Target, a thioesterase domain-containing protein from Sordariomycetes: MLNYPSSPQHPSHSSSHSKHPTNPTQDWMATILPHLTIISHSADPPHPRIVFRFTVQPFHCNGLGNLHGGCAATVFDLCTSLPLGLVSCPGFWQFMGVSRTLSVTYLRPVPTGSTVDVECELLQVGRRLCTARGVMRLVAGEGAREGEEGNDGPVLAICEHGKVNTDPAAEKL

Starting design, a 73-residue minibinder: SEEQFAKVLLILLKLFAEMIKKLGPSEEEIKKYLEKLKSNVKGLEFSEKSKKKIKSSAEKVFGKENVKKYYDN

Predicted structure:
């Protein structure tokens, strides 16, 4: 019988335990993906966008039972990067760039069991630099609503994500 | 365009492949994702080439049985 730690206990202990991140951002990614879906997208101007839906599980949360700030940041990092896929092609952000800045503002706690939407938009995409924005909103009501247009639930967190194009042609500019 | 959104879906499927090695998602989690993927593919007029590529990638990630069960239905 082992403790169920959110603490710095040695990771070599393993008898029966839930799936917790034991490593940095890469481990958060592995725990996020099974609970992440796309509910809408548009490449239409002025801002290409994707709305993701994410269901928060206990292993995403801190010791108080709310979505861990690092996990939320990883959700934003992934989700705000993906709208570039709506406009990228050979010769234009072919490799999706790399993050230069990621700024997350946490506005309200996100309890375990919450379903949230992450509304992601490209605010500006140039040849070298791209700015994306993310807004995390609570999905109200019993169970997640699938395919529902528009989410006017409370804003729980916001993100600005700055990326730099890594295509060889962009580096020559 | 549908080709660009297909690329986004393929990126996500590639990331799911890495996740399966680490977590082994439950059948219910796989079902939810595959049913949503089917809905997204149906809601857009994907070319047959894109549909084949998305389905083939989903089969590599989740196995043919799960795709038959939750995607092909």

The site is largely hydrophobic. The binder's first helix runs from target Gly85 and Leu86, past Leu82, Ile50 and Ile38, to Ala30, Leu33 and Pro34. Its second helix lies beside the target strand carrying Leu36, Thr37 and Ile38.

All structures and effects on binding here are computed, not measured in a laboratory. Each variant is made from, and compared with, the best design so far, called the incumbent.

## Leu23Tyr

Would Leu23Tyr, at the end of the first helix, change how the binder holds the target?

Result: No, predicted binding is essentially the same. Leucine rests against target Ala30, and the larger tyrosine also reaches target Pro34. The added contact brings no apparent benefit, so Leu23 stays.

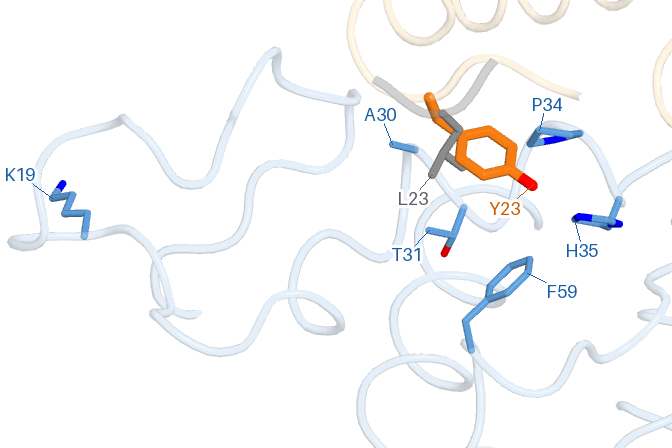
Leu23Tyr, with the old side chain in gray, the new one in orange, and target residues including Ala30 and Pro34 in blue. Each close-up shows one of several predicted models, with close polar atoms joined by dashes; a bond that most other predictions lack is treated as absent in the text.

## Gln4Met

Suppose Gln4Met is introduced early in the first helix. Is binding predicted to drop?

Result: Yes, it is predicted to drop. Glutamine lies against target Leu86 and hydrogen-bonds to the backbone of target Ser88. Methionine lacks that polar amide, but the variant cannot be placed reliably on the target, so the cause is uncertain. Gln4 stays.

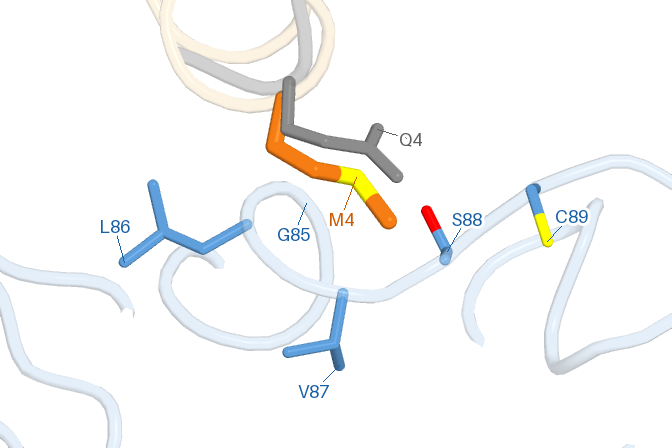
Gln4Met laid onto the incumbent's pose, near target Leu86 and Ser88.

## Pro25Met

Should we worry that Pro25Met, in the loop after the first helix, might harm binding?

Result: No, predicted binding improves greatly. Proline only grazes target Pro34, whereas methionine packs against it, and binder Gln4 gains a hydrogen bond to the backbone of target Leu86. A longer, flexible nonpolar side chain plausibly covers the target's proline ring better. This variant becomes the incumbent.

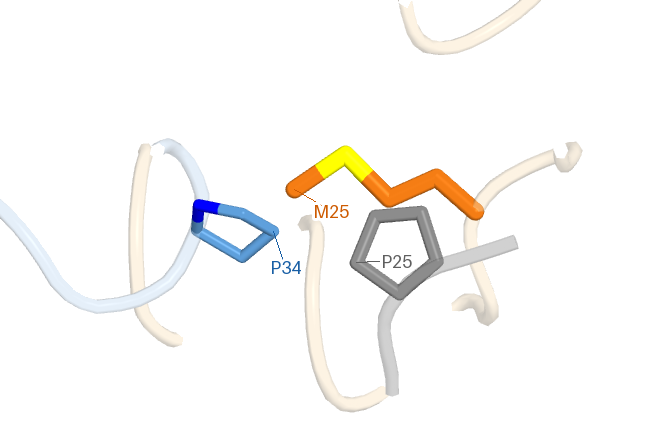
Pro25Met beside target Pro34.

## Phe16Gly

Would Phe16Gly, in the first helix, make any difference to binding?

Result: Yes, binding is predicted to be far weaker. The phenyl ring sits against target Leu33 and Pro34, and without it no dependable pose emerges. Glycine probably costs both hydrophobic packing and helix stability. Phe16 is kept.

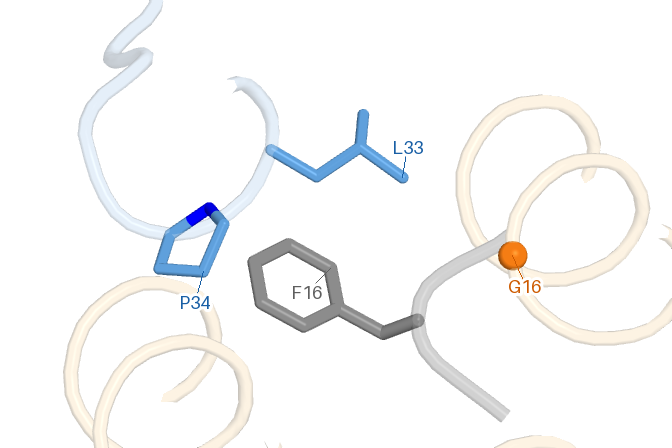
Phe16Gly beside target Leu33 and Pro34.

## Asn40Gln

Assume the second helix carries Asn40Gln. Does predicted binding fall?

Result: Yes, it is predicted to fall. In the incumbent, asparagine only brushes target Ile38, while glutamine packs against it and hydrogen-bonds to its backbone. These apparently better contacts do not explain the loss. Asn40 stays.

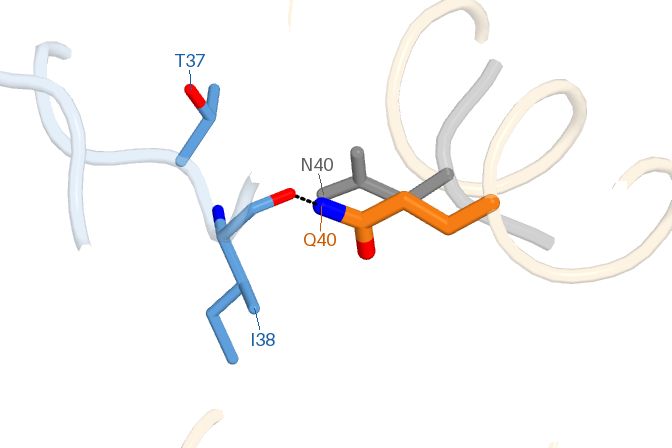
Asn40Gln beside target Thr37 and Ile38.

## Tyr33Glu

Is there reason to fear that Tyr33Glu, in the second helix, spoils binding?

Result: No, binding is predicted to be much stronger. Tyrosine hardly meets target Leu36, and glutamate only skims target Leu33 and Pro34. Nearby, however, binder Lys36 gains a hydrogen bond to the backbone of target Leu36. The glutamate, one helical turn away, may help position that lysine. Glu33 joins Met25 in the incumbent.

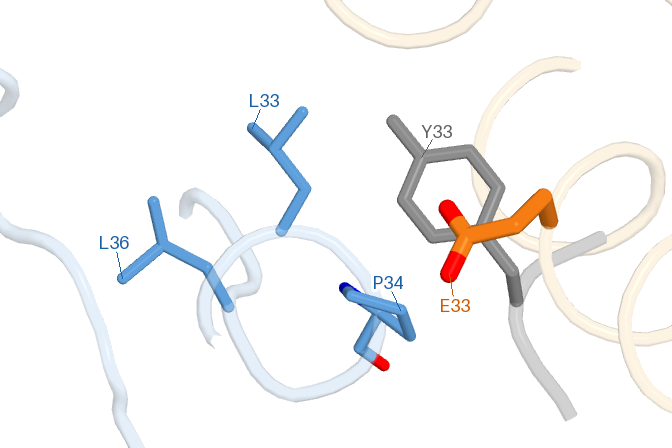
Tyr33Glu near target Leu33, Pro34 and Leu36.

## Gln4Ala

Would the binder hold the target any differently with Gln4Ala?

Result: No, modelled binding is about the same. Alanine keeps the packing against target Leu86 but gives up the hydrogen bond to its backbone, suggesting that this bond adds little. The incumbent stands.

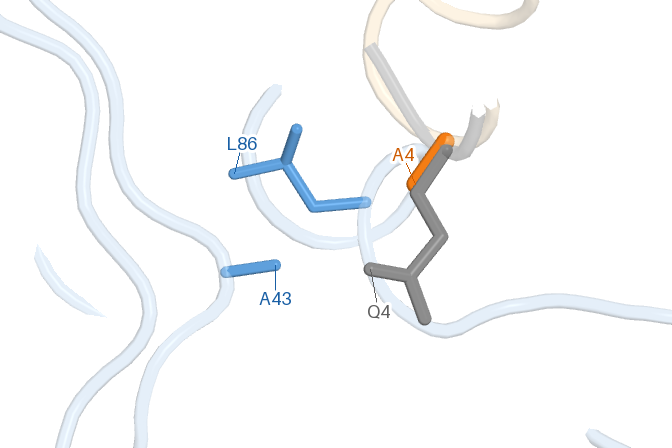
Gln4Ala near target Ala43 and Leu86.

## Met19Leu

If Met19Leu is made in the first helix, is binding expected to decline?

Result: Yes, the predicted decline is large. Methionine lies across target Ala30 and Pro34, while the leucine variant has no trustworthy pose. Both residues are hydrophobic, so methionine's reach and unbranched shape may be what matters. Met19 remains.

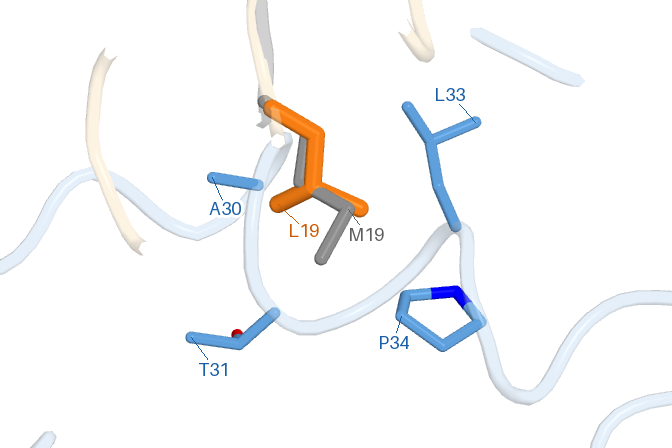
Met19Leu laid onto the incumbent's pose, near target Ala30, Leu33 and Pro34.

## Gln4His

Should we be concerned that Gln4His might damage binding?

Result: Yes, predicted binding worsens sharply. Glutamine packs and hydrogen-bonds at target Leu86, but with histidine the binder's placement becomes uncertain. Since alanine is tolerated, a poorly fitting ring is a likelier cause than the missing amide. Gln4 stays.

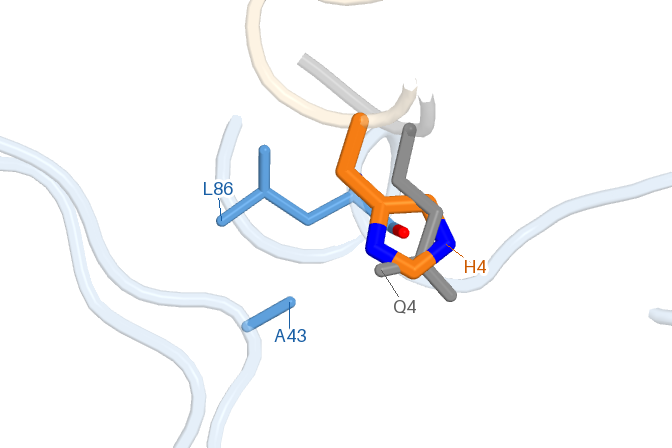
Gln4His near target Ala43 and Leu86.

## Val8Tyr

Would Val8Tyr, in the first helix, alter binding?

Result: Yes, computed binding is far weaker. Valine nestles among target Ile50, Gly85 and Leu86, and the tyrosine variant finds no reliable pose. A large ring with a polar tip probably cannot fit this nonpolar recess. Val8 is retained.

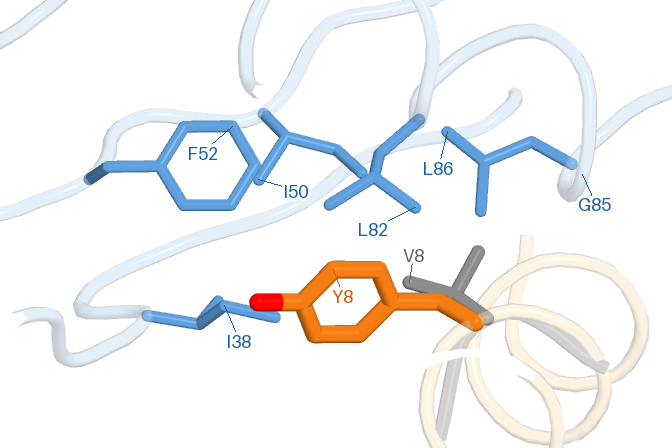
Val8Tyr laid onto the incumbent's pose, among target Ile50, Leu82, Gly85 and Leu86.

## Leu44Ser

Suppose Leu44Ser is placed in the loop after the second helix. Is binding predicted to drop?

Result: No, it is predicted to rise. Both side chains make only glancing contact with target His41, so the contacts do not explain the gain. A small polar residue may simply suit this loop better. Ser44 is carried forward with Met25 and Glu33.

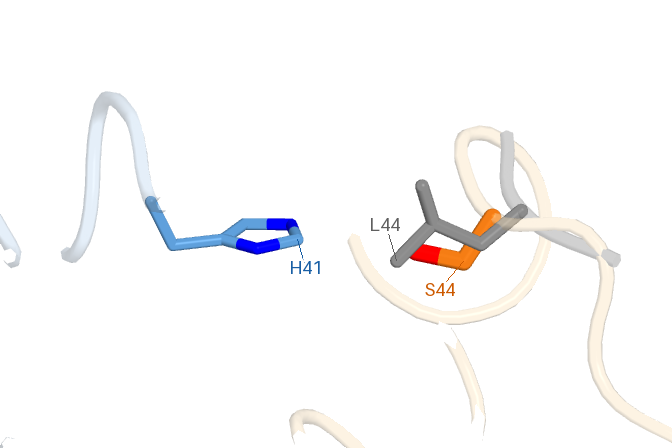
Leu44Ser beside target His41.

## Gln4Ser

Need we worry that Gln4Ser undermines binding?

Result: No, it seems to leave predicted binding alone. Like alanine, serine still sits against target Leu86 without glutamine's hydrogen bond to the backbone. A small side chain appears sufficient here, and the incumbent is unchanged.

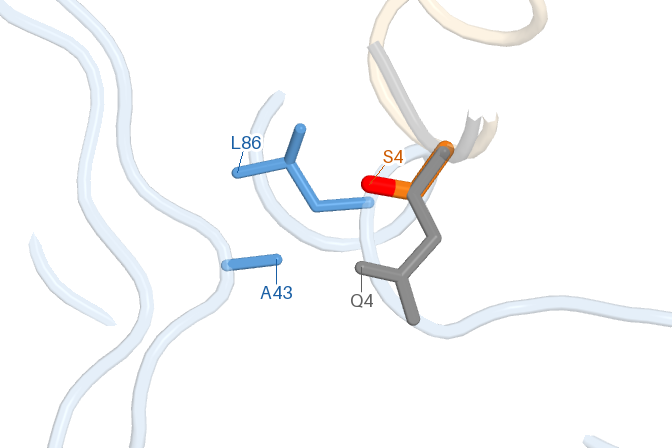
Gln4Ser near target Ala43 and Leu86.

## Val8Met

Would Val8Met change the binder's hold on the target?

Result: Yes, the predicted hold is much weaker. Valine's fit against target Ile50, Gly85 and Leu86 gives way to an uncertain pose. Methionine is nonpolar and flexible yet fares badly, as tyrosine does, which points to limited room. Val8 stays.

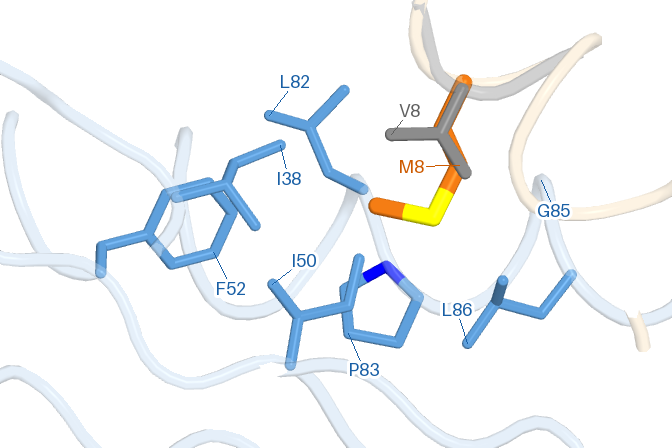
Val8Met laid onto the incumbent's pose, among target Ile50, Leu82, Gly85 and Leu86.

## Glu2Asp

Assume Glu2Asp is introduced at the start of the first helix. Does predicted binding fall?

Result: No, it is predicted to stay level. Either acid scarcely reaches target His41. Binder Gln4 loses its hydrogen bond to target Leu86, and binder Leu12 its packing against target Ile38, without evident cost. Glu2 remains.

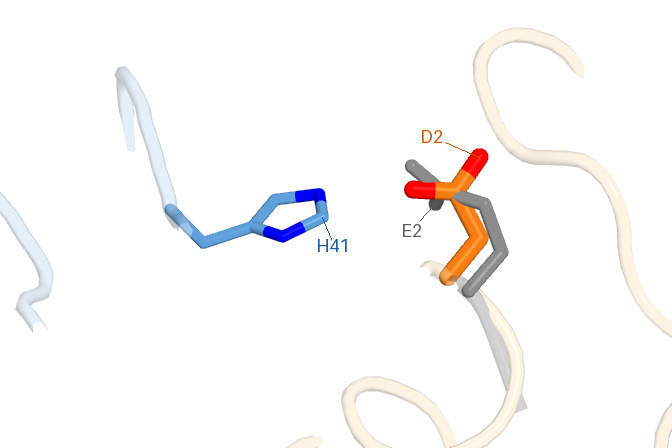
Glu2Asp beside target His41.

## Leu23Ala

Is Leu23Ala cause for concern about binding?

Result: No, predicted binding is about the same. Alanine gives up most of leucine's contact with target Ala30. Binder Phe16 loses its packing against target Pro34 and binder Lys22 its salt bridge to target Asp27, while binder Met19 gains contact with target Leu33. This end of the interface seems able to adjust. Leu23 stays.

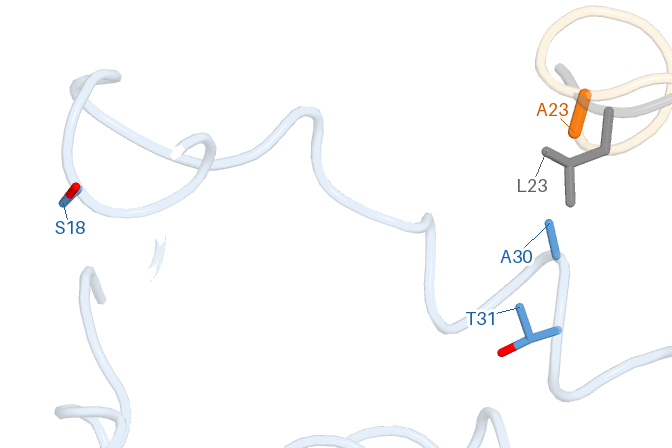
Leu23Ala near target Ser18, Ala30 and Thr31.

## Glu33Asp

Would Glu33Asp, which keeps the charge on a shorter side chain, affect binding?

Result: Yes, binding is predicted to be far weaker. Glutamate lightly touches target Leu33 and Pro34, and aspartate only the latter. Binder Val8 gains contact with target Leu82, but binder Phe16 loses its packing against target Pro34, binder Lys22 its salt bridge, and binder Lys36 its hydrogen bond to target Leu36.

The first two losses are tolerated in Leu23Ala, which makes the Lys36 bond the stronger suspect. Aspartate's lower tendency to form helices may also contribute. Glu33 is kept.

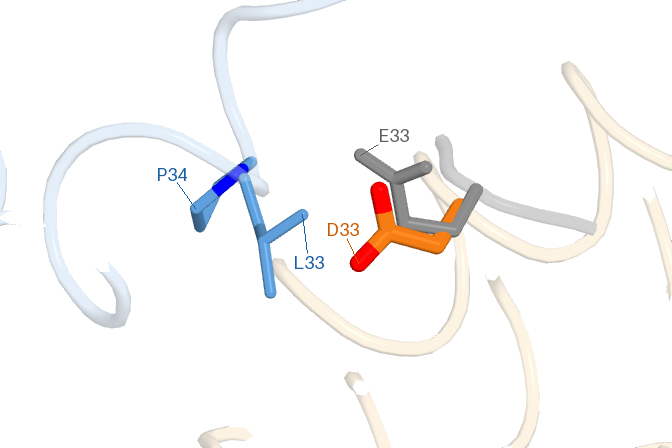
Glu33Asp near target Leu33 and Pro34.

## Leu23Tyr in a new background

If Leu23Tyr is made with Met25, Glu33 and Ser44 present, is binding expected to drop?

Result: No, it is predicted to hold steady. Tyrosine keeps the contact with target Ala30 and both packs against and hydrogen-bonds to target Asp27. Binder Lys22 loses its salt bridge to that aspartate, so the changes may cancel. The incumbent stands.

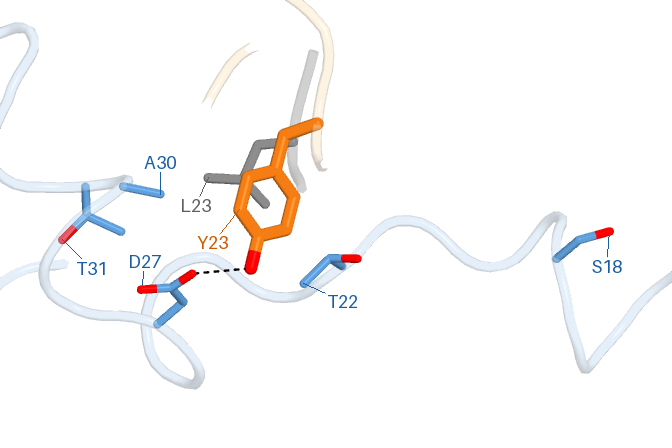
Leu23Tyr near target Asp27, Ala30 and Thr31.

## What this target wants

The best design carries Pro25Met, Tyr33Glu and Leu44Ser. Its interface is modelled with confidence, and it is predicted to bind far better than the start.

Best design: SEEQFAKVLLILLKLFAEMIKKLGMSEEEIKKELEKLKSNVKGSEFSEKSKKKIKSSAEKVFGKENVKKYYDN

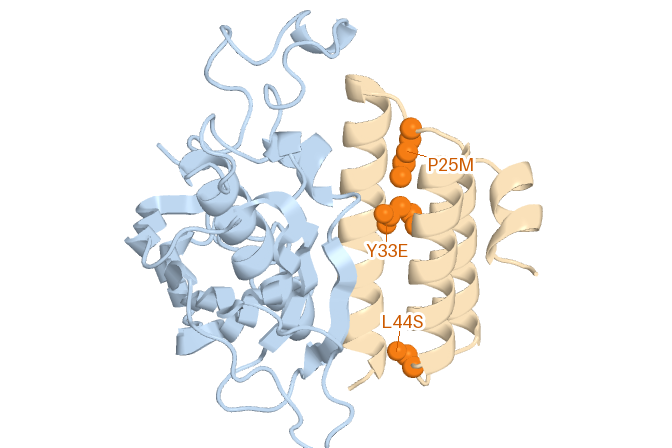
The final complex, with the target pale blue, the binder pale orange, and the side chains changed by Pro25Met, Tyr33Glu and Leu44Ser as orange spheres.

The predictions favor a closely fitted hydrophobic face on the binder's first helix: compact Val8 against target Ile50, Gly85 and Leu86, aromatic Phe16 against target Leu33 and Pro34, and flexible Met19 across target Ala30 and Pro34. Beyond that helix, they favor methionine at binder position 25, serine at 44 and glutamate at 33, the last perhaps because it helps binder Lys36 reach the target's backbone.

Binder position 23 accepts alanine, leucine or tyrosine, position 2 either acid, and position 4 glutamine, alanine or serine. The predictions argue against methionine or histidine at 4, bulkier side chains at 8, glycine at 16 and tyrosine at 33. They also disfavor three swaps that look conservative, Met19Leu, Glu33Asp and Asn40Gln, suggesting that this target needs a suitable side-chain length and shape as well as suitable chemistry.